Target, an Rrf2 family transcriptional regulator from Spirochaetales (possibly one domain of it): MKLSTRSQYGLRIMLNLGLHVDGKPLQLSEIAARERISEKYLGQIIMPLRASGLVNSVRGSHGGYFLSRPAREITVLQVVEAIEGEISIVDTVGDTGTQRGTITEQPASIAATGRVWRKVSDCIRETLGAFTIEDLLDYYSKEAAVFDFSI

Starting design, a 93-residue minibinder: GLVIIDEPDYVVAVLNNPSEETLDVMAEALLGLGEKIPERIVLKVMRLIRRSRGGDPEEALEELREERARDPKIKRIRLEISPEQVTLRVTFR

Backbone model:
């Protein structure tokens, strides 16, 4: 099991938005150049981030994006779930798509094993919820061979 | 590659895979923006980049700070330097 490439890029987008605090919206083209990925693909990733209220935009030829609130108030979990939906460790097709009619009866074996998978999923969500975008900014500032001057 | 974003109230340059040749290209591009960034400041930015890549930024940093402080139009210069990427953002008043 691994997080999708979309989630990884989503976190990188949020990191970039948190790095720039000069009061100007960040253009998608700048993020694309910094992260070495296509502007078109970034546009696809930023849509759910904006739809979920994590990112705001300014319209027009000088438009761009910025965090909707301070980086310390945005969790990694919020970013991942905006992109992926609620995290589940198991494929739900077998759990919900195998019954016809109502979902009032499930085999006891599905209910029993489901308790384990739900617990694991909850632990994953708790862990991701413990990190904020500010934590990512902090980790970024500590990477070797990076000089960051504000003059 | 080099990407330049030239807006009325800020300029961004992103240089991937910096080398002496590409740093010269970056300097030329910045000078070509119709004096939005004074030549003295462009040269001191480039010196700071080169000194930082050599592990000794302190003198160049102080020189750039003094030059920026004397300039009436430039509000802030942000410079990020790594082995793989140089990013410059200049914000104007």
């Amino acid at each position: 099991m691994k997080l999708s490439t979309r989630s990884q890029y989503g976190l990188r987008i949020m990191l970039n938005l948190g790095l720039h605090v000069d009061g100007k919206p960040l253009q998608l083209s700048e993020i694309a150049a910094r992260e070495r990925i296509s502007e078109k693909y970034l546009g696809q990733i930023i849509m759910p981030l904006r739809a979920s209220g994590l990112v705001n935009s300014v319209r027009g030829s000088h438009g761009g994006y910025f965090l909707s609130r301070p980086a310390r108030e945005i969790t990694v979990l919020q970013v991942v779930e905006a992109i992926e939906g609620e995290i589940s460790i198991v494929d739900t097709v077998g759990d919900t798509g195998t019954q016809r009619g109502t979902i009032t009866e499930q085999p006891a074996s599905i209910a029993a094993t489901g308790r384990v998978w739900r617990k694991v999923s909850d632990c994953i969500r708790e862990t991701l919820g413990a990190f904020t975008i500010e934590d990512l900014l902090d980790y970024y500032s500590k990477e070797a061979a990076v000089f960051d001057f504000s003059i | 590659g080099l990407v330049i974003i030239d807006e009325p109230d800020y300029v961004v340059a992103v240089l991937n895979n910096p080398s002496e040749e590409t740093l010269d290209v970056m300097a030329e591009a910045l000078l070509g923006l119709g004096e939005k960034i004074p030549e003295r400041i462009v040269l001191k930015v480039m010196r700071l980049i080169r000194r930082s890549r050599g592990g000794d930024p302190e003198e160049a940093l102080e020189e750039l700070r003094e030059e920026r402080a004397r300039d009436p139009k430039i509000k802030r210069i942000r410079l990020e330097i790594s082995p793989e990427q140089v990013t410059l953002r200049v914000t104007f008043r």

The site of interest includes the target's helical surface around Glu30 and Arg34, nearby loops, and a strand running from Ala145 to Phe149. The starting design has no reliably modelled position on the target and is the first running best. All structures and binding effects described here come from computation, and however reasonable they look, none has been measured.

## Trial 1: position 83

Binder Pro83, in a loop, changes to Lys. With no settled pose, the proline has no contacts to assign. Predicted affinity stays about the same, and the design is unchanged. The variant is just as hard to place, suggesting that a flexible, positive side chain here is not enough to anchor it.

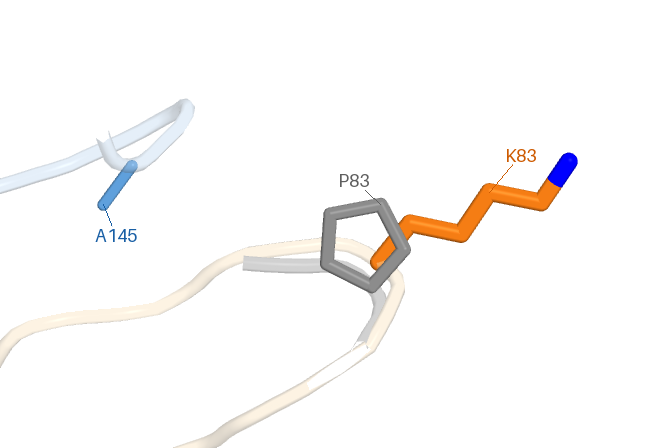
Pro83 to Lys near target Ala145, with the old side chain gray, the new one orange and target residues blue. Dashes in these pictures mark polar contacts in a single prediction; only those that persist from model to model count as bonds in the text.

## Trial 2: positions 52 and 81

Two binder replacements come together: Ser52 to Val in helix 2 and Ile81 to Val in strand 3. Neither old residue has established contacts. The modelled interface improves, and the pair enters the running best.

A credible pose now emerges. Val52 rests against target Phe147, while Val81 makes a backbone hydrogen bond with target Ala145. Valine plausibly suits an aromatic neighbor better than polar serine does, but the credit cannot be divided between the replacements.

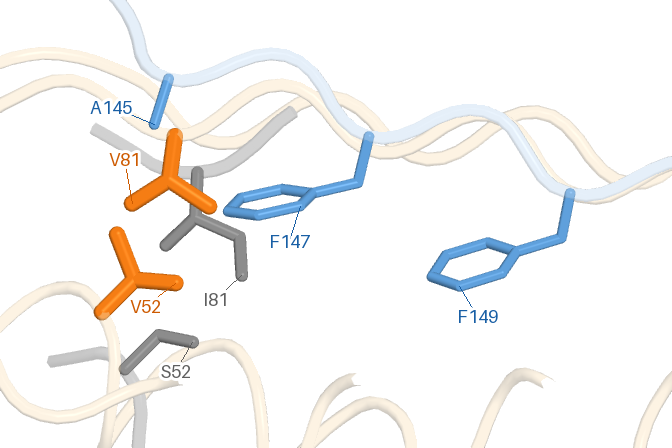
Ser52 to Val and Ile81 to Val, with target Ala145, Phe147 and Phe149.

## Trial 3: position 85

Next comes Gln85 to Glu in binder strand 4, where the glutamine hydrogen-bonds to the backbone of target Arg34. Predicted affinity decreases sharply, so Gln85 stays. The variant has no dependable pose. Glutamine can donate a hydrogen bond to a backbone carbonyl and charged glutamate cannot, which may explain the loss.

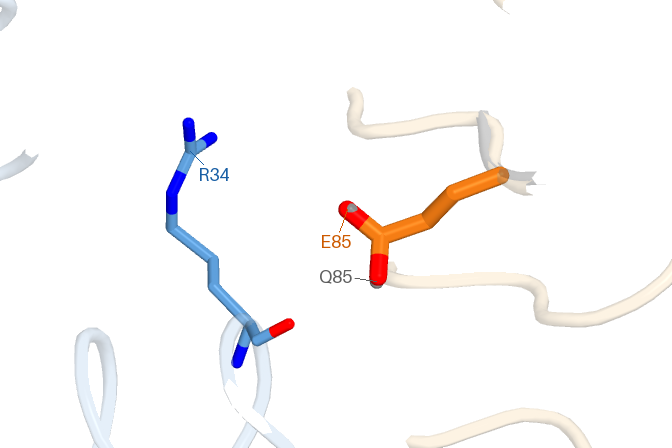
Gln85 to Glu, laid onto the earlier design's pose, with target Arg34.

## Trial 4: position 9

Binder Asp9, a loop residue forming a salt bridge with target Lys24, becomes Leu. The modelled interaction gets much weaker, and Asp9 is retained. The binder can no longer be placed with confidence, probably because leucine offers the lysine no charged partner.

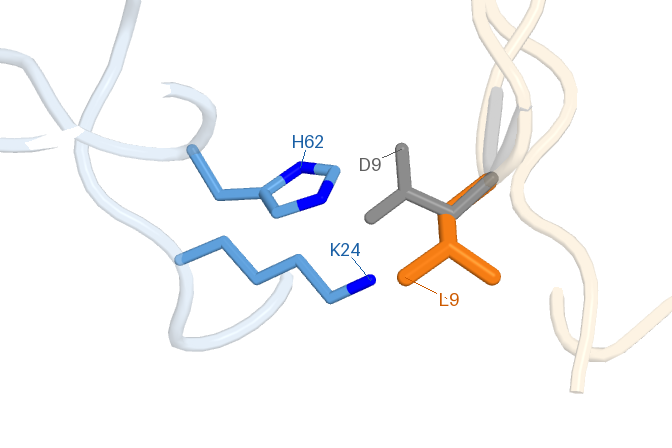
Asp9 to Leu, laid onto the earlier design's pose, with target Lys24 and His62.

## Trial 5: position 76

The replacement is Arg76 to Lys in binder strand 3. The arginine hydrogen-bonds to the backbone of target Val21, lies against Val21 and Ser150, and forms a salt bridge with Asp148. Lysine comes out behind in the prediction and is dropped, its pose uncertain. The charge is preserved, so arginine's reach and broad, hydrogen-bonding tip are probably what let it serve several partners at once.

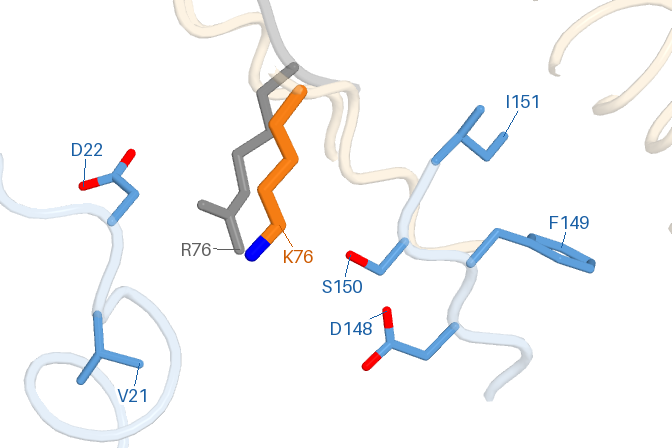
Arg76 to Lys, with target Val21, Asp148 and Ser150 among the neighbors.

## Trial 6: position 12

In binder strand 2, Val12 sits against target Glu30 and is replaced by His. This is expected to reduce affinity, so valine remains. No reliable pose is found. The larger, polar ring may fit poorly where a compact side chain suffices, and it may support the strand less well.

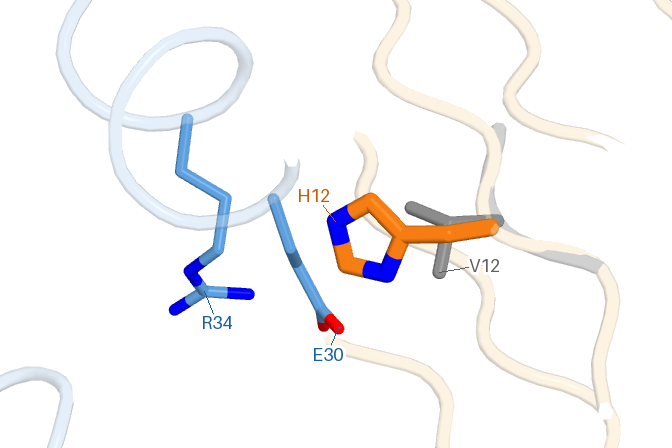
Val12 to His, laid onto the earlier design's pose, with target Glu30 and Arg34.

## Trial 7: positions 61 and 79

This trial combines binder Leu61 to Val in helix 3 with Leu79 to Trp in strand 3. Leu61 touches target Phe147 and Phe149, while Leu79 touches Phe147 and shares a backbone hydrogen bond with it. The modelled interface deteriorates badly, and neither replacement is kept.

The pose becomes unreliable. Tryptophan could crowd Phe147 and disturb the strand pairing, while valine is a poor helix former. Either or both may be responsible.

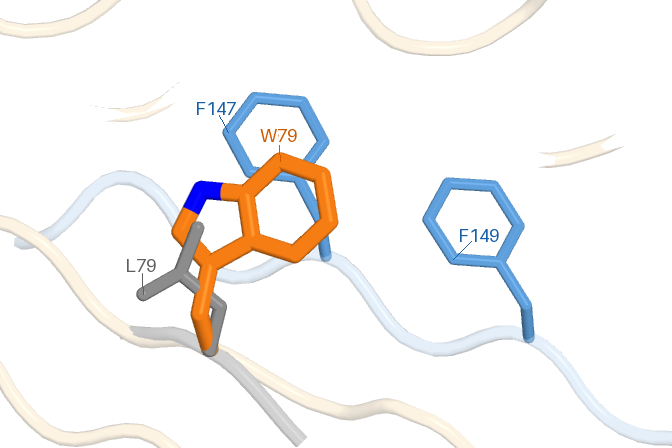
Leu79 to Trp, with target Phe147 and Phe149.

## Trial 8: positions 65 and 89

Binder Arg65 changes to Ile in helix 3, and Arg89 to Gln in strand 4. Arg65 leans on target Phe149, and Arg89 forms salt bridges with target Asp22 and Glu30. The pair comes out far behind in the prediction and is discarded, with no trustworthy pose. Removing the positive charge beside those acids is a likely cause, though the replacement at 65 may contribute too.

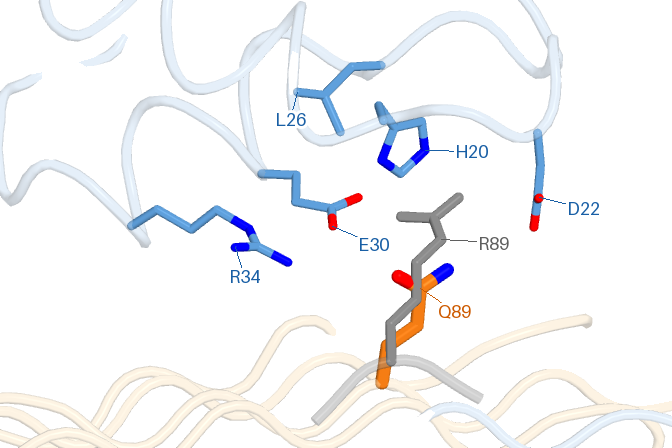
Arg89 to Gln, with target His20, Asp22 and Glu30 among the neighbors.

## Trial 9: positions 5 and 61

Here binder Ile5 becomes Leu in strand 1, and Leu61 becomes Gln. Ile5 contacts target Ser29 and Glu30, while Leu61 meets Phe147 and Phe149. Predicted affinity decreases, and the running best stands. The variant's placement is uncertain. A polar amide may suit the aromatic rings poorly, or leucine may fit strand 1 less well, and this trial cannot distinguish the two.

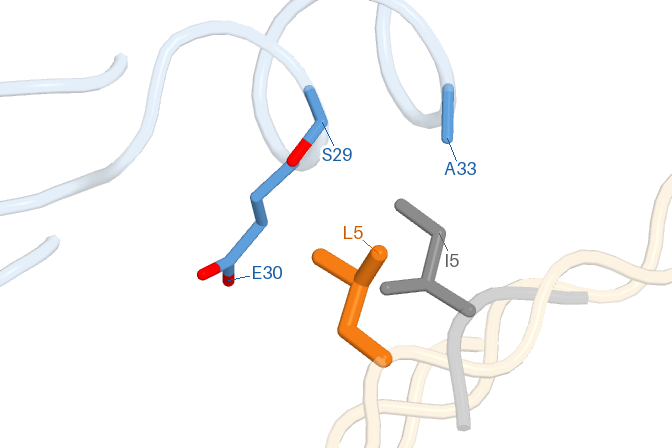
Ile5 to Leu, with target Ser29, Glu30 and Ala33.

## Trial 10: positions 80 and 93

The binder replacements are Glu80 to Gly in strand 3 and Arg93 to Ile at the chain's end. Glu80 forms a salt bridge with target Arg34, hydrogen-bonds to Tyr140, and nestles against Tyr140 and Val146. Arg93 only grazes target Ile151.

The modelled interaction gets far weaker, so both original residues stay. No convincing pose remains. Glycine is the likelier culprit, since it removes a well-connected side chain and loosens the strand, but its effect is not isolated.

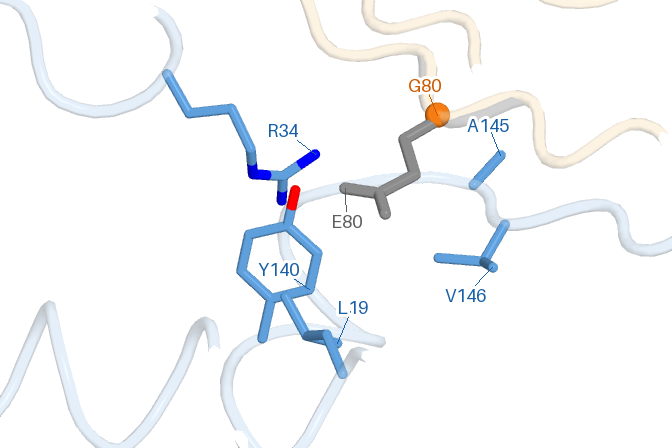
Glu80 to Gly, laid onto the earlier design's pose, with target Arg34, Tyr140 and Val146.

## Trial 11: position 61

Binder Leu61, against target Phe147 and Phe149, now changes alone to Ile. The modelled interface deteriorates, and the replacement is set aside. The pose is again doubtful. Both residues are hydrophobic and equal in size, so shape probably matters: isoleucine branches next to the backbone, which can be awkward in a closely packed helix.

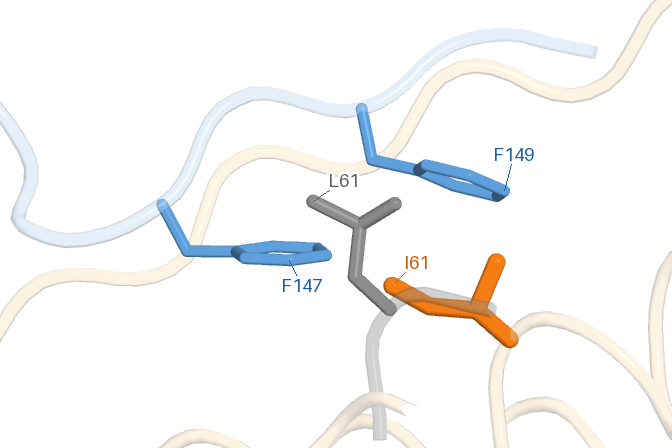
Leu61 to Ile, with target Phe147 and Phe149.

## Trial 12: position 80

Binder Glu80, the partner of target Arg34, Tyr140 and Val146, is replaced by Tyr. This is expected to reduce affinity greatly, and glutamate stays. The variant cannot be placed reliably. Tyrosine can hydrogen-bond, but it is bulky and cannot form the salt bridge. Together with the glycine variant, this suggests that the position needs an acid of suitable size.

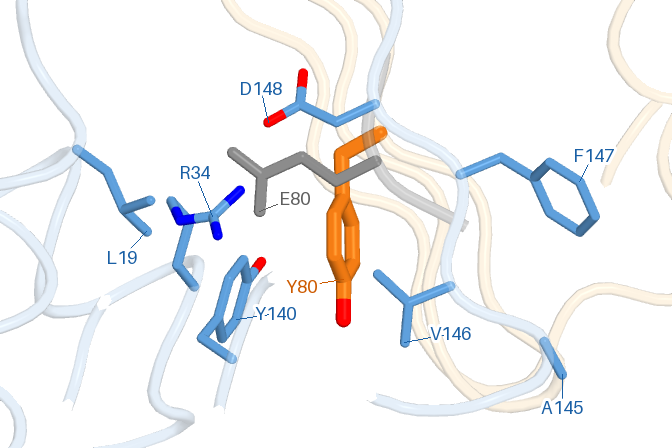
Glu80 to Tyr, with target Arg34, Tyr140 and Val146 among the neighbors.

## Trial 13: position 87

In binder strand 4, Thr87 makes only faint contact with target Arg34, and it becomes Tyr. Predicted affinity increases, and Tyr87 joins the running best.

The tyrosine hydrogen-bonds to target Glu30 and lies against both Glu30 and Arg34. Elsewhere, binder Arg93 settles onto target Ile151. The longer side chain seems to span a gap that threonine leaves open, giving the long charged residues a ring to rest on and the acid a hydroxyl partner.

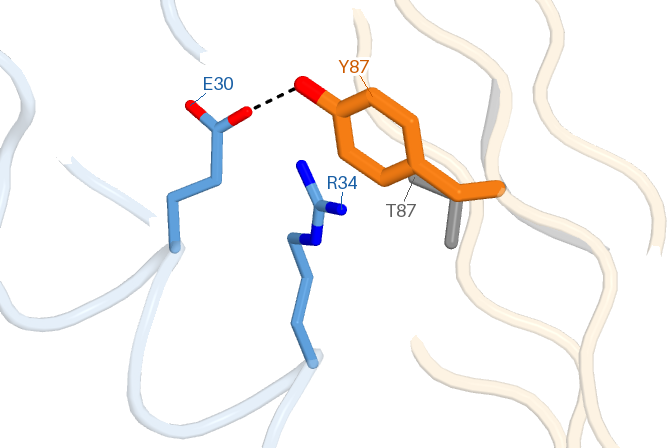
Thr87 to Tyr, with target Glu30 and Arg34.

## Trial 14: position 25

Binder Val25, in helix 1, has no persistent target contact and changes to Arg. The modelled interaction gets weaker, so valine is kept.

Arginine finds no lasting partner either, yet the pose moves. Binder Leu48 and Leu64 lose target Phe149, and Leu61 loses Phe147. Meanwhile Val52 gains target Phe149, and Leu61 and Leu64 reach Ile151. Direct contacts do not explain the shift, which may reflect disturbed packing within the binder.

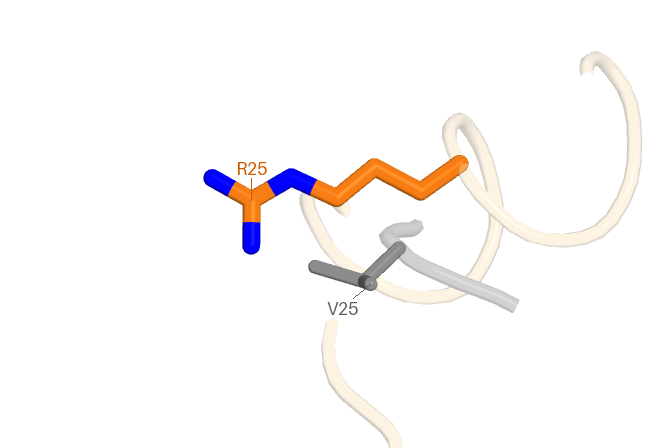
Val25 to Arg, with no target residue near enough to be drawn.

## Trial 15: position 61

Binder Leu61, still touching target Phe147 and Phe149, is replaced by Ala. The variant comes out ahead in the prediction and becomes the running best.

Ala61 keeps only the Phe147 contact, and binder Ile77 loses its packing against target Phe149. However, binder Pro57 now meets target Phe147, and Val52 reaches Ala145. A small, helix-friendly residue may let the helices settle more snugly around Phe147. Valine, glutamine and isoleucine are all larger, consistent with this reading, although only isoleucine was tested alone.

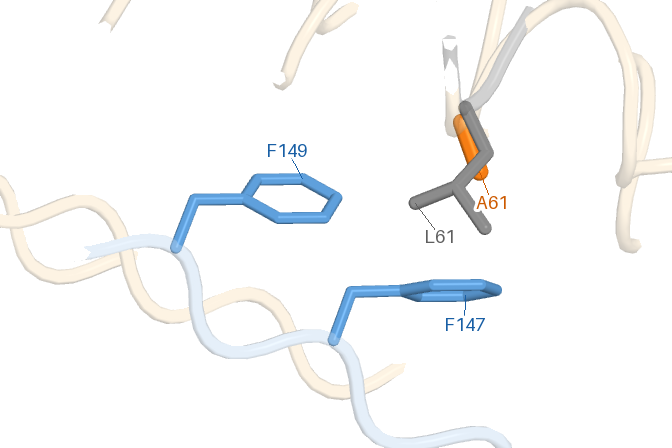
Leu61 to Ala, with target Phe147 and Phe149.

## Trial 16: position 68

Binder Arg68, which rests on target Ser150 from helix 3, changes to Phe. Predicted affinity is essentially unchanged, and Arg68 stays. The ring touches target Phe149, Ser150 and Ile151, but this wider contact brings no clear gain, for reasons the contacts alone do not reveal.

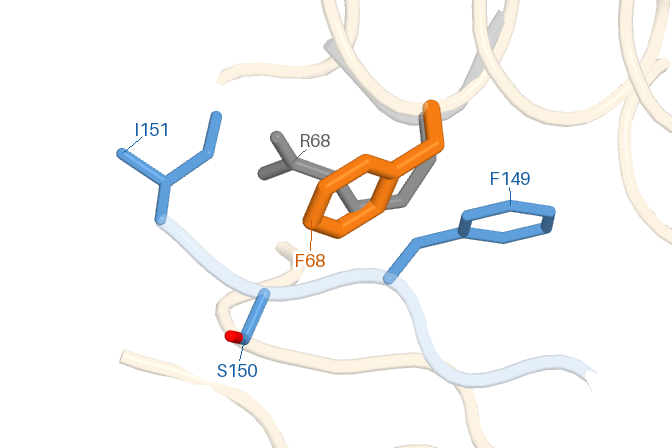
Arg68 to Phe, with target Phe149, Ser150 and Ile151.

## What this target wants from a binder

The overall best is the design from trial 15: GLVIIDEPDYVVAVLNNPSEETLDVMAEALLGLGEKIPERIVLKVMRLIRRVRGGDPEEAAEELREERARDPKIKRIRLEVSPEQVYLRVTFR

It carries Ser52 to Val, Leu61 to Ala, Ile81 to Val and Thr87 to Tyr. Its modelled interface is confident, and it comes out far ahead of the start in the prediction.

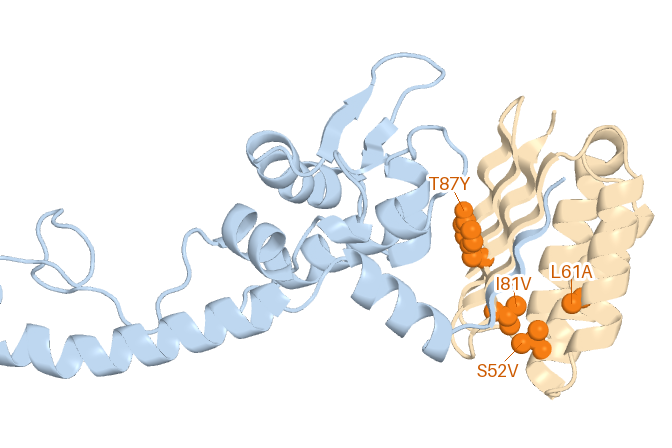
The final complex, with the target pale blue, the binder pale orange and side chains that differ from the start as orange spheres.

The predictions favor a binder strand paired with the target's, through backbone hydrogen bonds from binder Ile77, Leu79 and Val81 to target Phe149, Phe147 and Ala145, respectively. Around target Phe147 they favor modest nonpolar side chains: binder Leu48, Val52, Pro57, Leu79 and a small Ala61. Binder Leu64 and Arg65 cover target Phe149.

The favored polar contacts are specific. Binder Asp9 meets target Lys24, Arg76 meets Asp148 and the Val21 backbone, Glu80 meets Arg34 and Tyr140, and Arg89 meets Asp22 and Glu30. Binder Gln85 supplies an amide for the target Arg34 backbone, and Tyr87 a ring and hydroxyl beside target Glu30, where the compact binder Val12 also sits.

The predictions argue against removing these charge pairs, shortening Arg76 to lysine, making position 85 acidic, and placing histidine at 12 or isoleucine at 61. Bulk at 79 is suspect, though untested alone. Even away from the interface, arginine at binder position 25 is expected to reduce affinity.